# Designing an antibody against a NifU domain protein

The target is the NIF system FeS cluster assembly NifU C-terminal domain-containing protein from the Patescibacteria group.

Target sequence: MDQYQLTLKEVTDMFESCGCNANVSTPSSSQVVLTIQGPVSICPSSIFEEHVERAKELMQVAYPNISFHVEVVETEL

Starting antibody Fv, numbered sequentially along each chain: VH: QVQLQQPGAELVKPGASVKLSCKASGYTFIYFGMHWVKQRPGHGLEWIGEIIAYIGYINYNEKIQKKATLTADKSSSTAFMQLSSLTSEDSAVYYCARARSPYGFDVWGAGTTVTVSS VL: DILLTQSPAILSVSPGERVSFSCRASQSVRKLLHWYQQRTNGSPRLLIKYATTLESGIPSRFSGSGSGTDFTLSINSVESEDIANYYCQQDYSTTPTFGSGTKLEIK

This is the structural model for those sequences.
């Protein structure tokens, strides 16, 4: 409970620095989807990619042996 | 439709300065990085710098002599690049381009041709 | 700076042929590698983003592959309107860089 919640908080906090909301869903027993919504381009590409890669690392600890997917939804919040 | 408007040409004398403009329309200017790219005749593309108005971020290419100063006017959705102490090496086409993280430069201006001649 | 090496400098092909453009990075750029087309007297135009994703409005004959250090842009059936210079670009580092370009010629 606490480790999973801390992982989620770390992931969401990373994307909030880019003005984005991050949401994790499990559409099947073999998939985890990270949906990132917001004005993603206020972070430089290098920084945004670093956040995506860190999120993948954190989620693979929480969901070993699951495919991890990222969905980006660009909006102006 | 997303557009970046640049003046077509600037003729300047050696040693002078010029301020190039890039007016954005069709999107929210402050939410995207604006990049500047130099292309001398017969040469490839050289990145100069970027500005992201929403966060006040400015980044310059540190591997080349600094000639450029980047600014932005949020109210007119216009990015500016001032080039100083011009020489013939600065004769080039200068493009502005919108960055869409992490997907590169998806919209480009038509470029401003700067000619430095005595 | 991350050096992008494009080869060959010139590709000369007939209409309808498949052509491939090579871009090699001096260090890994993961998937932060993009491809642009520039026709004579034109502005660069984004073709392929994030190594493999086709930009909206670009014909499906264009495709991209690779990650890390080796990247390929392909046109599966070259058309005369494809005469242009092609550039790769990385923004993995805080200083984006471009390759030197490959010129595509028809015949």
């Amino acid at each position: 409970m606490d480790q999973y919640q801390l992982t989620l908080k770390e992931v969401t906090d990373m994307f909030e620095s880019c003005g984005c909301n991050a949401n994790v869903s499990t559409p099947s027993s073999s998939q985890v989807v990270l949906t990132i919504q917001g004005p993603v381009s206020i972070c430089p590409s290098s920084i945004f990619e670093e956040h995506v890669e860190r999120a993948k690392e954190l989620m693979q600890v929480a969901y070993p042996n699951i495919s991890f997917h990222v969905e980006v939804v660009e909006t102006e919040l | 439709q997303v557009q970046l408007q640049q003046p077509g040409a600037e003729l300047v004398k050696p040693g002078a300065s010029v301020k190039l403009s890039c007016k954005a329309s069709g999107y929210t200017f402050i939410y995207f990085g604006m990049h500047w790219v130099k292309q001398r005749p017969g040469h490839g593309l050289e990145w100069i710098g970027e500005i992201i108005a929403y966060i006040g971020y400015i980044n310059y290419n540190e591997k080349i002599q600094k000639k450029a100063t980047l600014t932005a006017d949020k109210s007119s959705s216009t990015a500016f690049m001032q080039l100083s102490s011009l020489t013939s090496e600065d004769s080039a086409v200068y493009y502005c381009a919108r960055a869409r993280s992490p997907y590169g430069f998806d919209v480009w201006g038509a470029g401003t041709t700067v000619t430095v001649s005595s | 700076d991350i050096l992008l090496t494009q080869s060959p400098a010139i590709l000369s092909v007939s209409p309808g042929e498949r052509v491939s453009f090579s871009c090699r990075a001096s260090q890994s750029v993961r998937k932060l590698l993009h491809w642009y087309q520039q026709r004579t007297n034109g502005s660069p135009r984004l073709l392929i983003k994030y190594a493999t994703t086709l930009e909206s409005g670009i014909p499906s004959r264009f495709s991209g592959s690779g990650s890390g250090t080796d990247f390929t842009l392909s046109i599966n059936s070259v058309e005369s309107e494809d005469i242009a210079n092609y550039y790769c670009q990385q923004d993995y580092s805080t200083t984006p860089t471009f390759g030197s370009g490959t010129k595509l010629e028809i015949k």

All structures and binding outcomes here are computer predictions, not measurements.

## The heavy-chain CDR-H3 and CDR-H1 loops

Q: Heavy-chain Ser101, in CDR-H3, hydrogen-bonds to the target's Ser41, Cys43 and Ser45. What follows from Ser101 to Ala?

A: The modelled interface deteriorates sharply, and no reliable binding arrangement emerges. Alanine lacks the hydroxyl, which probably anchors this loop. The starting design remains the current lead.

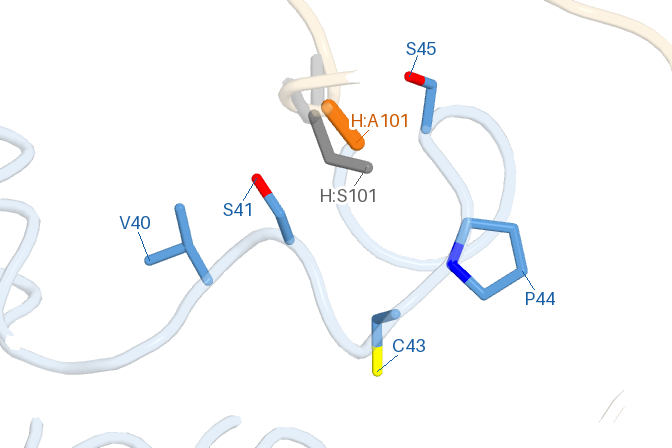
Heavy-chain Ser101 to Ala, overlaid on the earlier pose, with the old side chain gray, the new one orange, and target residues including Ser41, Cys43 and Ser45 blue. Throughout, dashed lines are the polar contacts of just the one model drawn; the text counts only contacts that most of the models share.

Q: Heavy-chain Tyr31, in CDR-H1, rests against target Pro39, Ile42 and Glu76 and shares a backbone hydrogen bond with Ile42. How does Tyr31 to Ser fare?

A: It is predicted to strengthen binding and becomes the current lead. Serine keeps the Ile42 bond and Glu76 contact, and hydrogen-bonds to the backbone of target Leu77. Heavy-chain Thr28, Ile30 and Phe32 gain contacts with Glu76 or Leu77, suggesting that a smaller residue lets the target's tail settle against the loop.

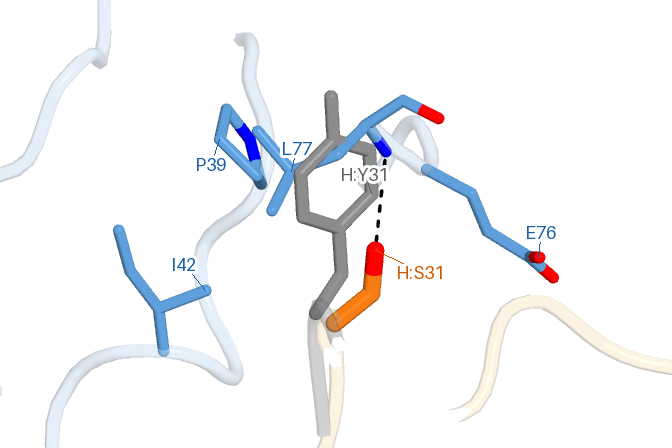
Heavy-chain Tyr31 to Ser, with target Pro39, Ile42, Glu76 and Leu77.

## Around the target's Ser45 and Ser46

Q: Light-chain Thr94, in CDR-L3, only grazes target Ser46. What does Thr94 to Asn do?

A: Predicted binding is essentially unchanged, and the replacement is not kept. Asparagine also just brushes Ser46, so the position probably contributes little.

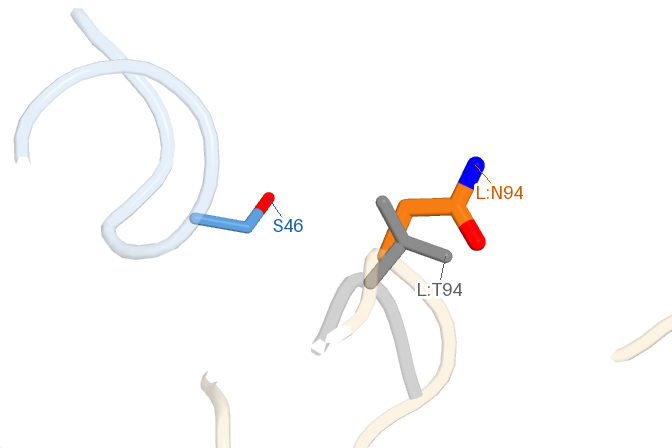
Light-chain Thr94 to Asn, with target Ser46.

Q: In the current lead, heavy-chain Ser101 lies against target Val40 and Ser45, with its hydrogen bonds intact. What about Ser101 to Arg?

A: Binding is predicted to weaken greatly, so serine stays. No convincing complex forms in the model; arginine is probably too long for a site so near the target's backbone.

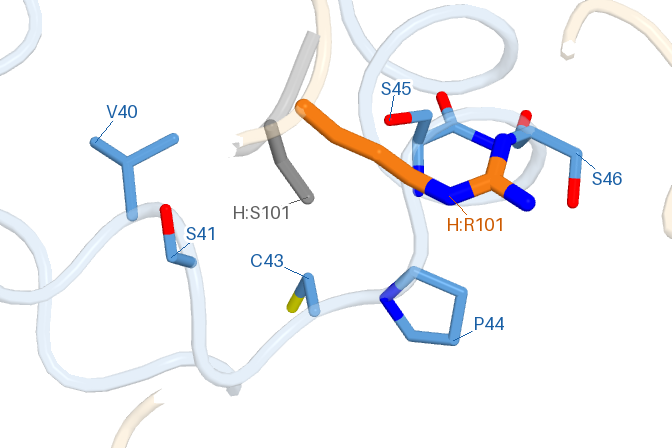
Heavy-chain Ser101 to Arg, overlaid on the earlier pose, with target Val40, Ser41, Cys43 and Ser45.

Q: Light-chain Asp91, in CDR-L3, touches and hydrogen-bonds to target Ser45. What comes of Asp91 to Asn?

A: The modelled interface holds steady, and the current lead stands. Asparagine makes the same contacts, which suggests that the hydrogen bond matters more than the charge.

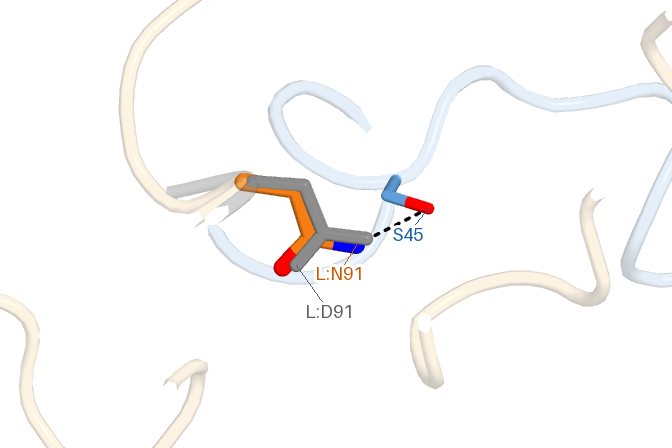
Light-chain Asp91 to Asn, with target Ser45.

Q: Heavy-chain Ser101 bonds through its backbone to target Ser41, and through its hydroxyl to Cys43 and Ser45. What happens with Ser101 to Thr?

A: The modelled interface improves, and the replacement joins Ser31 in the current lead. Threonine keeps the Ser41 and Cys43 bonds and nestles against target Val40, Ser41, Ser45 and Phe48, while heavy-chain Pro102 and Tyr103 now reach target Val72. The added methyl seems to tighten the fit enough to outweigh losing the Ser45 hydrogen bonds and a salt bridge between heavy-chain Arg100 and target Glu74.

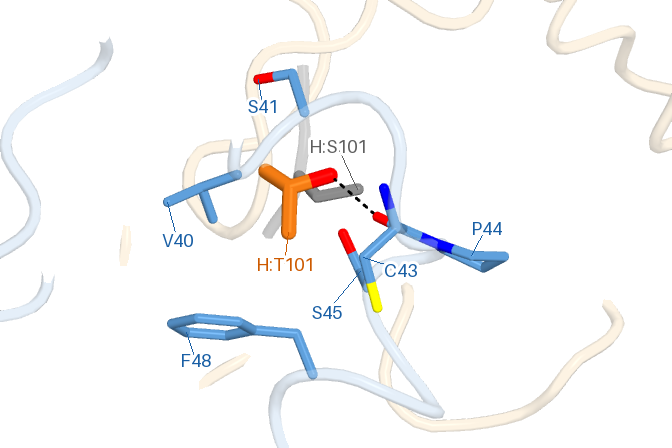
Heavy-chain Ser101 to Thr, with target Val40, Ser41, Cys43, Ser45 and Phe48.

## The target's Phe48 and Val72

Q: Heavy-chain Pro102, in CDR-H3, sits against target Phe48 and Val72. How does a trial of Pro102 to Lys turn out?

A: A large deterioration of the modelled interface rules it out. The antibody cannot be placed with confidence. Lysine probably both loosens the loop and brings a charge to a nonpolar patch.

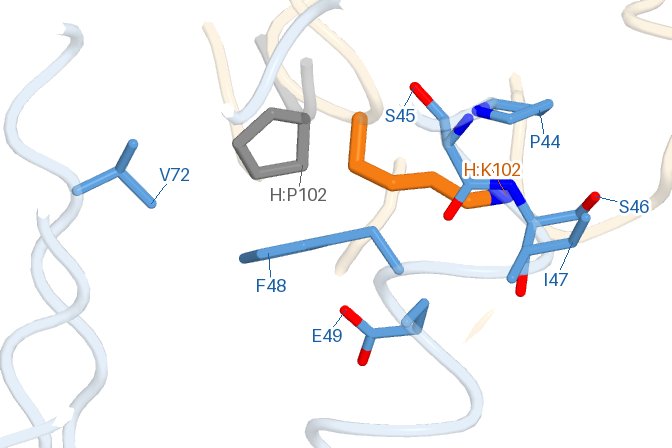
Heavy-chain Pro102 to Lys, overlaid on the earlier pose, with target Phe48, Glu49 and Val72.

Q: Its neighbour, heavy-chain Tyr103, also touches target Val72. What is the effect of Tyr103 to Phe?

A: This replacement is predicted to weaken binding and is dropped. Phenylalanine makes no lasting target contact, and heavy-chain Pro102 also loses Val72, although the Arg100 salt bridge returns. The hydroxyl may help position the loop, but the contacts do not show how.

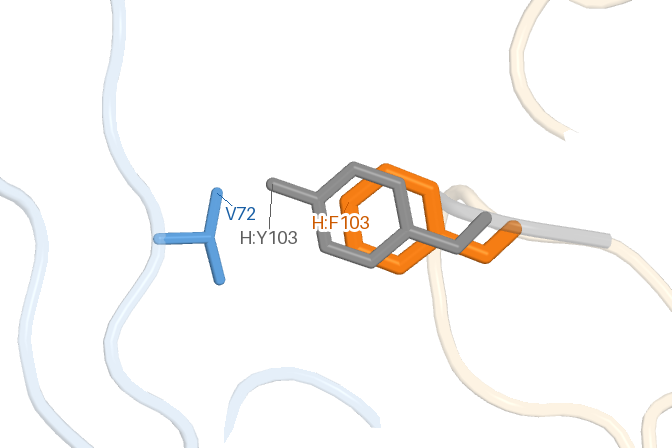
Heavy-chain Tyr103 to Phe, with target Val72.

## The target's tail and its Val40 to Glu49 stretch

Q: Heavy-chain Ser31 touches target Glu76 and Leu77, hydrogen-bonding to the latter's backbone. What does Ser31 to Asp bring?

A: The modelled interface deteriorates severely, and serine is retained. Aspartate still touches Leu77 but puts a negative charge near Glu76. Repulsion likely explains why heavy-chain Thr28 loses its hold on that glutamate.

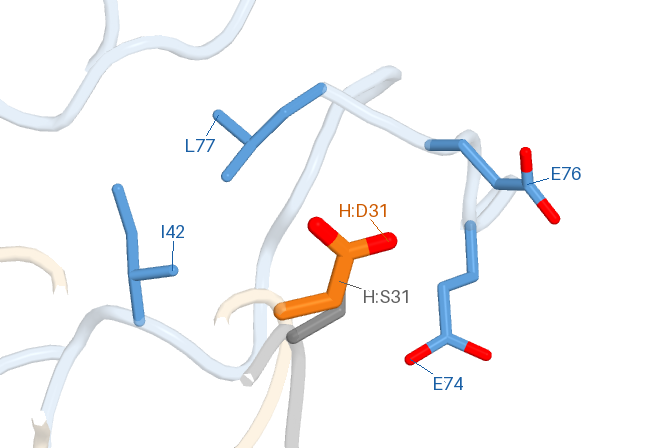
Heavy-chain Ser31 to Asp, with target Ile42, Glu74, Glu76 and Leu77.

Q: Light-chain Leu32, in CDR-L1, leans on target Glu49. What about Leu32 to Val?

A: Little changes in predicted binding, so leucine stays. Valine still reaches Glu49 while nearby light-chain contacts reshuffle, suggesting some tolerance for size here.

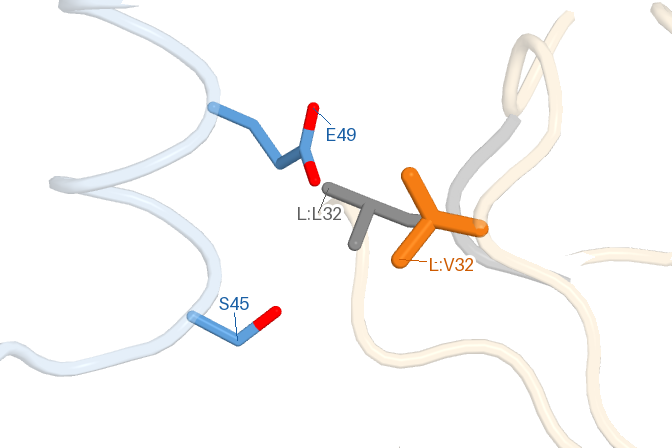
Light-chain Leu32 to Val, with target Ser45 and Glu49.

Q: With heavy-chain Ser31 lying against target Glu76 and Leu77, how does Ser31 to Lys fare?

A: Binding is predicted to weaken, and the current lead stands. Lysine touches target Ile42 and Leu77 but forms no salt bridge with Glu76, which heavy-chain Thr28 again lets go. Its length may displace the tail despite the complementary charge.

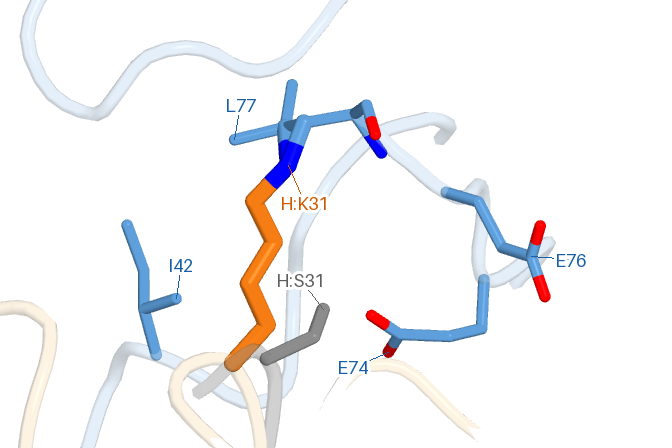
Heavy-chain Ser31 to Lys, with target Ile42, Glu74, Glu76 and Leu77.

Q: Heavy-chain Thr101 contacts target Val40, Ser45 and Phe48 and hydrogen-bonds to Ser41 and Cys43. What follows from Thr101 to Ala?

A: The replacement is predicted to weaken binding drastically and is discarded. No dependable pose appears. Since serine and threonine both fit where alanine and arginine do not, the site seems to need a hydroxyl on a short side chain.

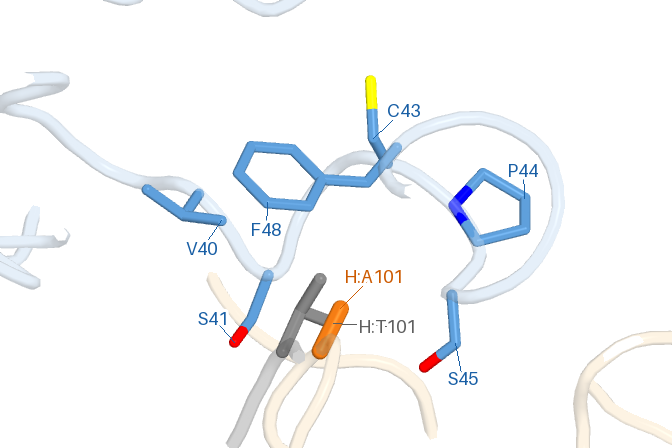
Heavy-chain Thr101 to Ala, overlaid on the earlier pose, with target Val40, Ser41, Cys43, Ser45 and Phe48.

Q: Heavy-chain Ser31 holds the backbone of target Leu77 and touches Glu76. What does Ser31 to Tyr, the starting residue, do now that Thr101 is present?

A: The modelled interface deteriorates, so serine remains. Tyrosine contacts target Ile42, Glu76 and Leu77 and makes the backbone bond to Ile42, but heavy-chain Thr28, Ile30 and Phe32 each lose a tail contact. This mirrors the earlier trial and again suggests that bulk here costs the neighbours their grip.

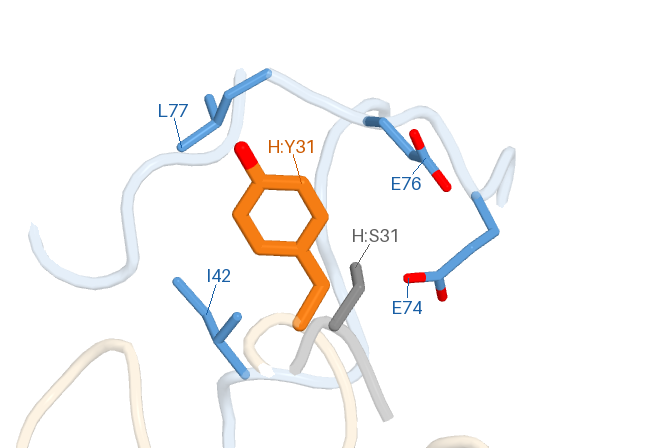
Heavy-chain Ser31 to Tyr, with target Ile42, Glu74, Glu76 and Leu77.

Q: Light-chain Asp91 hydrogen-bonds to target Ser45. What happens with Asp91 to Ser?

A: Predicted binding weakens, and aspartate is kept. Serine only skims target Ser45 and Ser46, and CDR-H3 loses target Val72. Unlike aspartate or asparagine, serine is probably too short to make the bond.

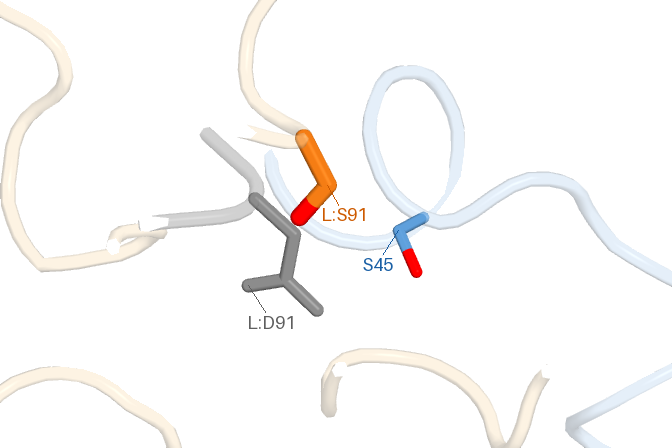
Light-chain Asp91 to Ser, with target Ser45.

Q: Heavy-chain Ser31 meets the target at Glu76 and Leu77. How does Ser31 to Val turn out?

A: Predicted binding is about level, and the current lead is unchanged. However, the antibody adopts a different pose, with valine against target Asp13 and Met14 and its backbone bonded to Ser17. The trial therefore does not show that valine suits the original site.

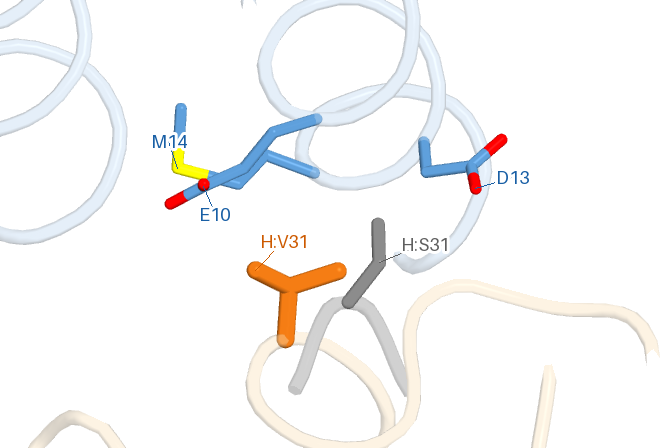
Heavy-chain Ser31 to Val, with the earlier binder overlaid on the new pose beside target Glu10, Asp13 and Met14.

Q: Heavy-chain Phe32, in CDR-H1, lies across target Ser41, Glu74 and Glu76. What comes of Phe32 to Trp?

A: The modelled interface deteriorates, and the replacement is set aside. Tryptophan keeps those contacts and adds a hydrogen bond to Glu76. But heavy-chain Ile30 loses target Leu77, and Ser31 loses its Glu76 contact and Leu77 bond, perhaps because the larger ring nudges the tail away.

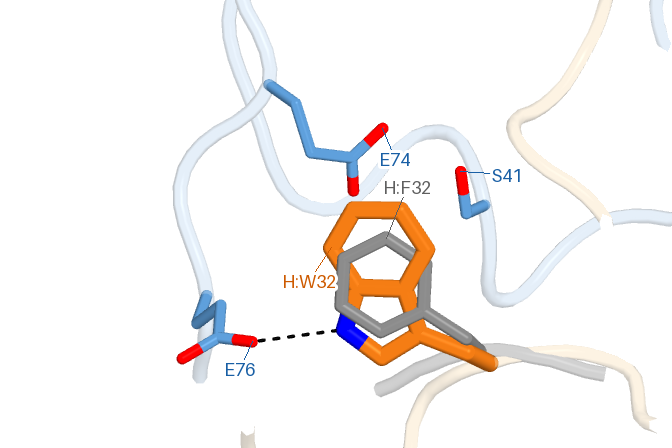
Heavy-chain Phe32 to Trp, with target Ser41, Glu74 and Glu76.

## The whole interface

The best design carries heavy-chain Tyr31 to Ser and Ser101 to Thr. It is predicted to bind far better than the starting design, with moderate confidence in the modelled interface.

Final sequence: VH: QVQLQQPGAELVKPGASVKLSCKASGYTFISFGMHWVKQRPGHGLEWIGEIIAYIGYINYNEKIQKKATLTADKSSSTAFMQLSSLTSEDSAVYYCARARTPYGFDVWGAGTTVTVSS VL: DILLTQSPAILSVSPGERVSFSCRASQSVRKLLHWYQQRTNGSPRLLIKYATTLESGIPSRFSGSGSGTDFTLSINSVESEDIANYYCQQDYSTTPTFGSGTKLEIK

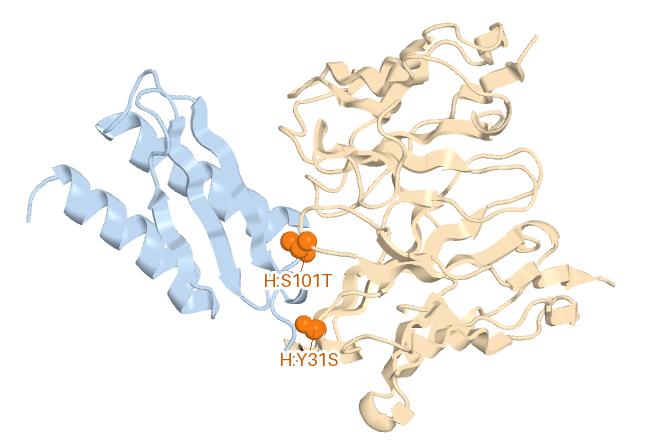
The whole final complex, with the target pale blue, the binder pale orange, and the replaced heavy-chain side chains Ser31 and Thr101 as orange spheres.

The predictions favor a short, hydroxyl-bearing residue at heavy-chain position 101, preferably threonine, bonded to the target's Cys43 backbone. Beside it, they favor heavy-chain Pro102 and Tyr103 over the target's Phe48 and Val72 patch. The target's tail is best served by a small, neutral Ser31 and by Phe32 on the heavy chain, while light-chain position 91 needs the reach of aspartate or asparagine to bond to target Ser45. CDR-H2 covers target Ile42 and Pro44, and light-chain Arg30 pairs with target Glu49 and Glu53, though no trial tests these contacts.

The predictions disfavor alanine or arginine at heavy-chain position 101, lysine at 102, phenylalanine at 103, charge or bulk at 31, and tryptophan at 32. Against this target, they favor side chains that preserve their neighbours' contacts over those that add a bond at the neighbours' expense.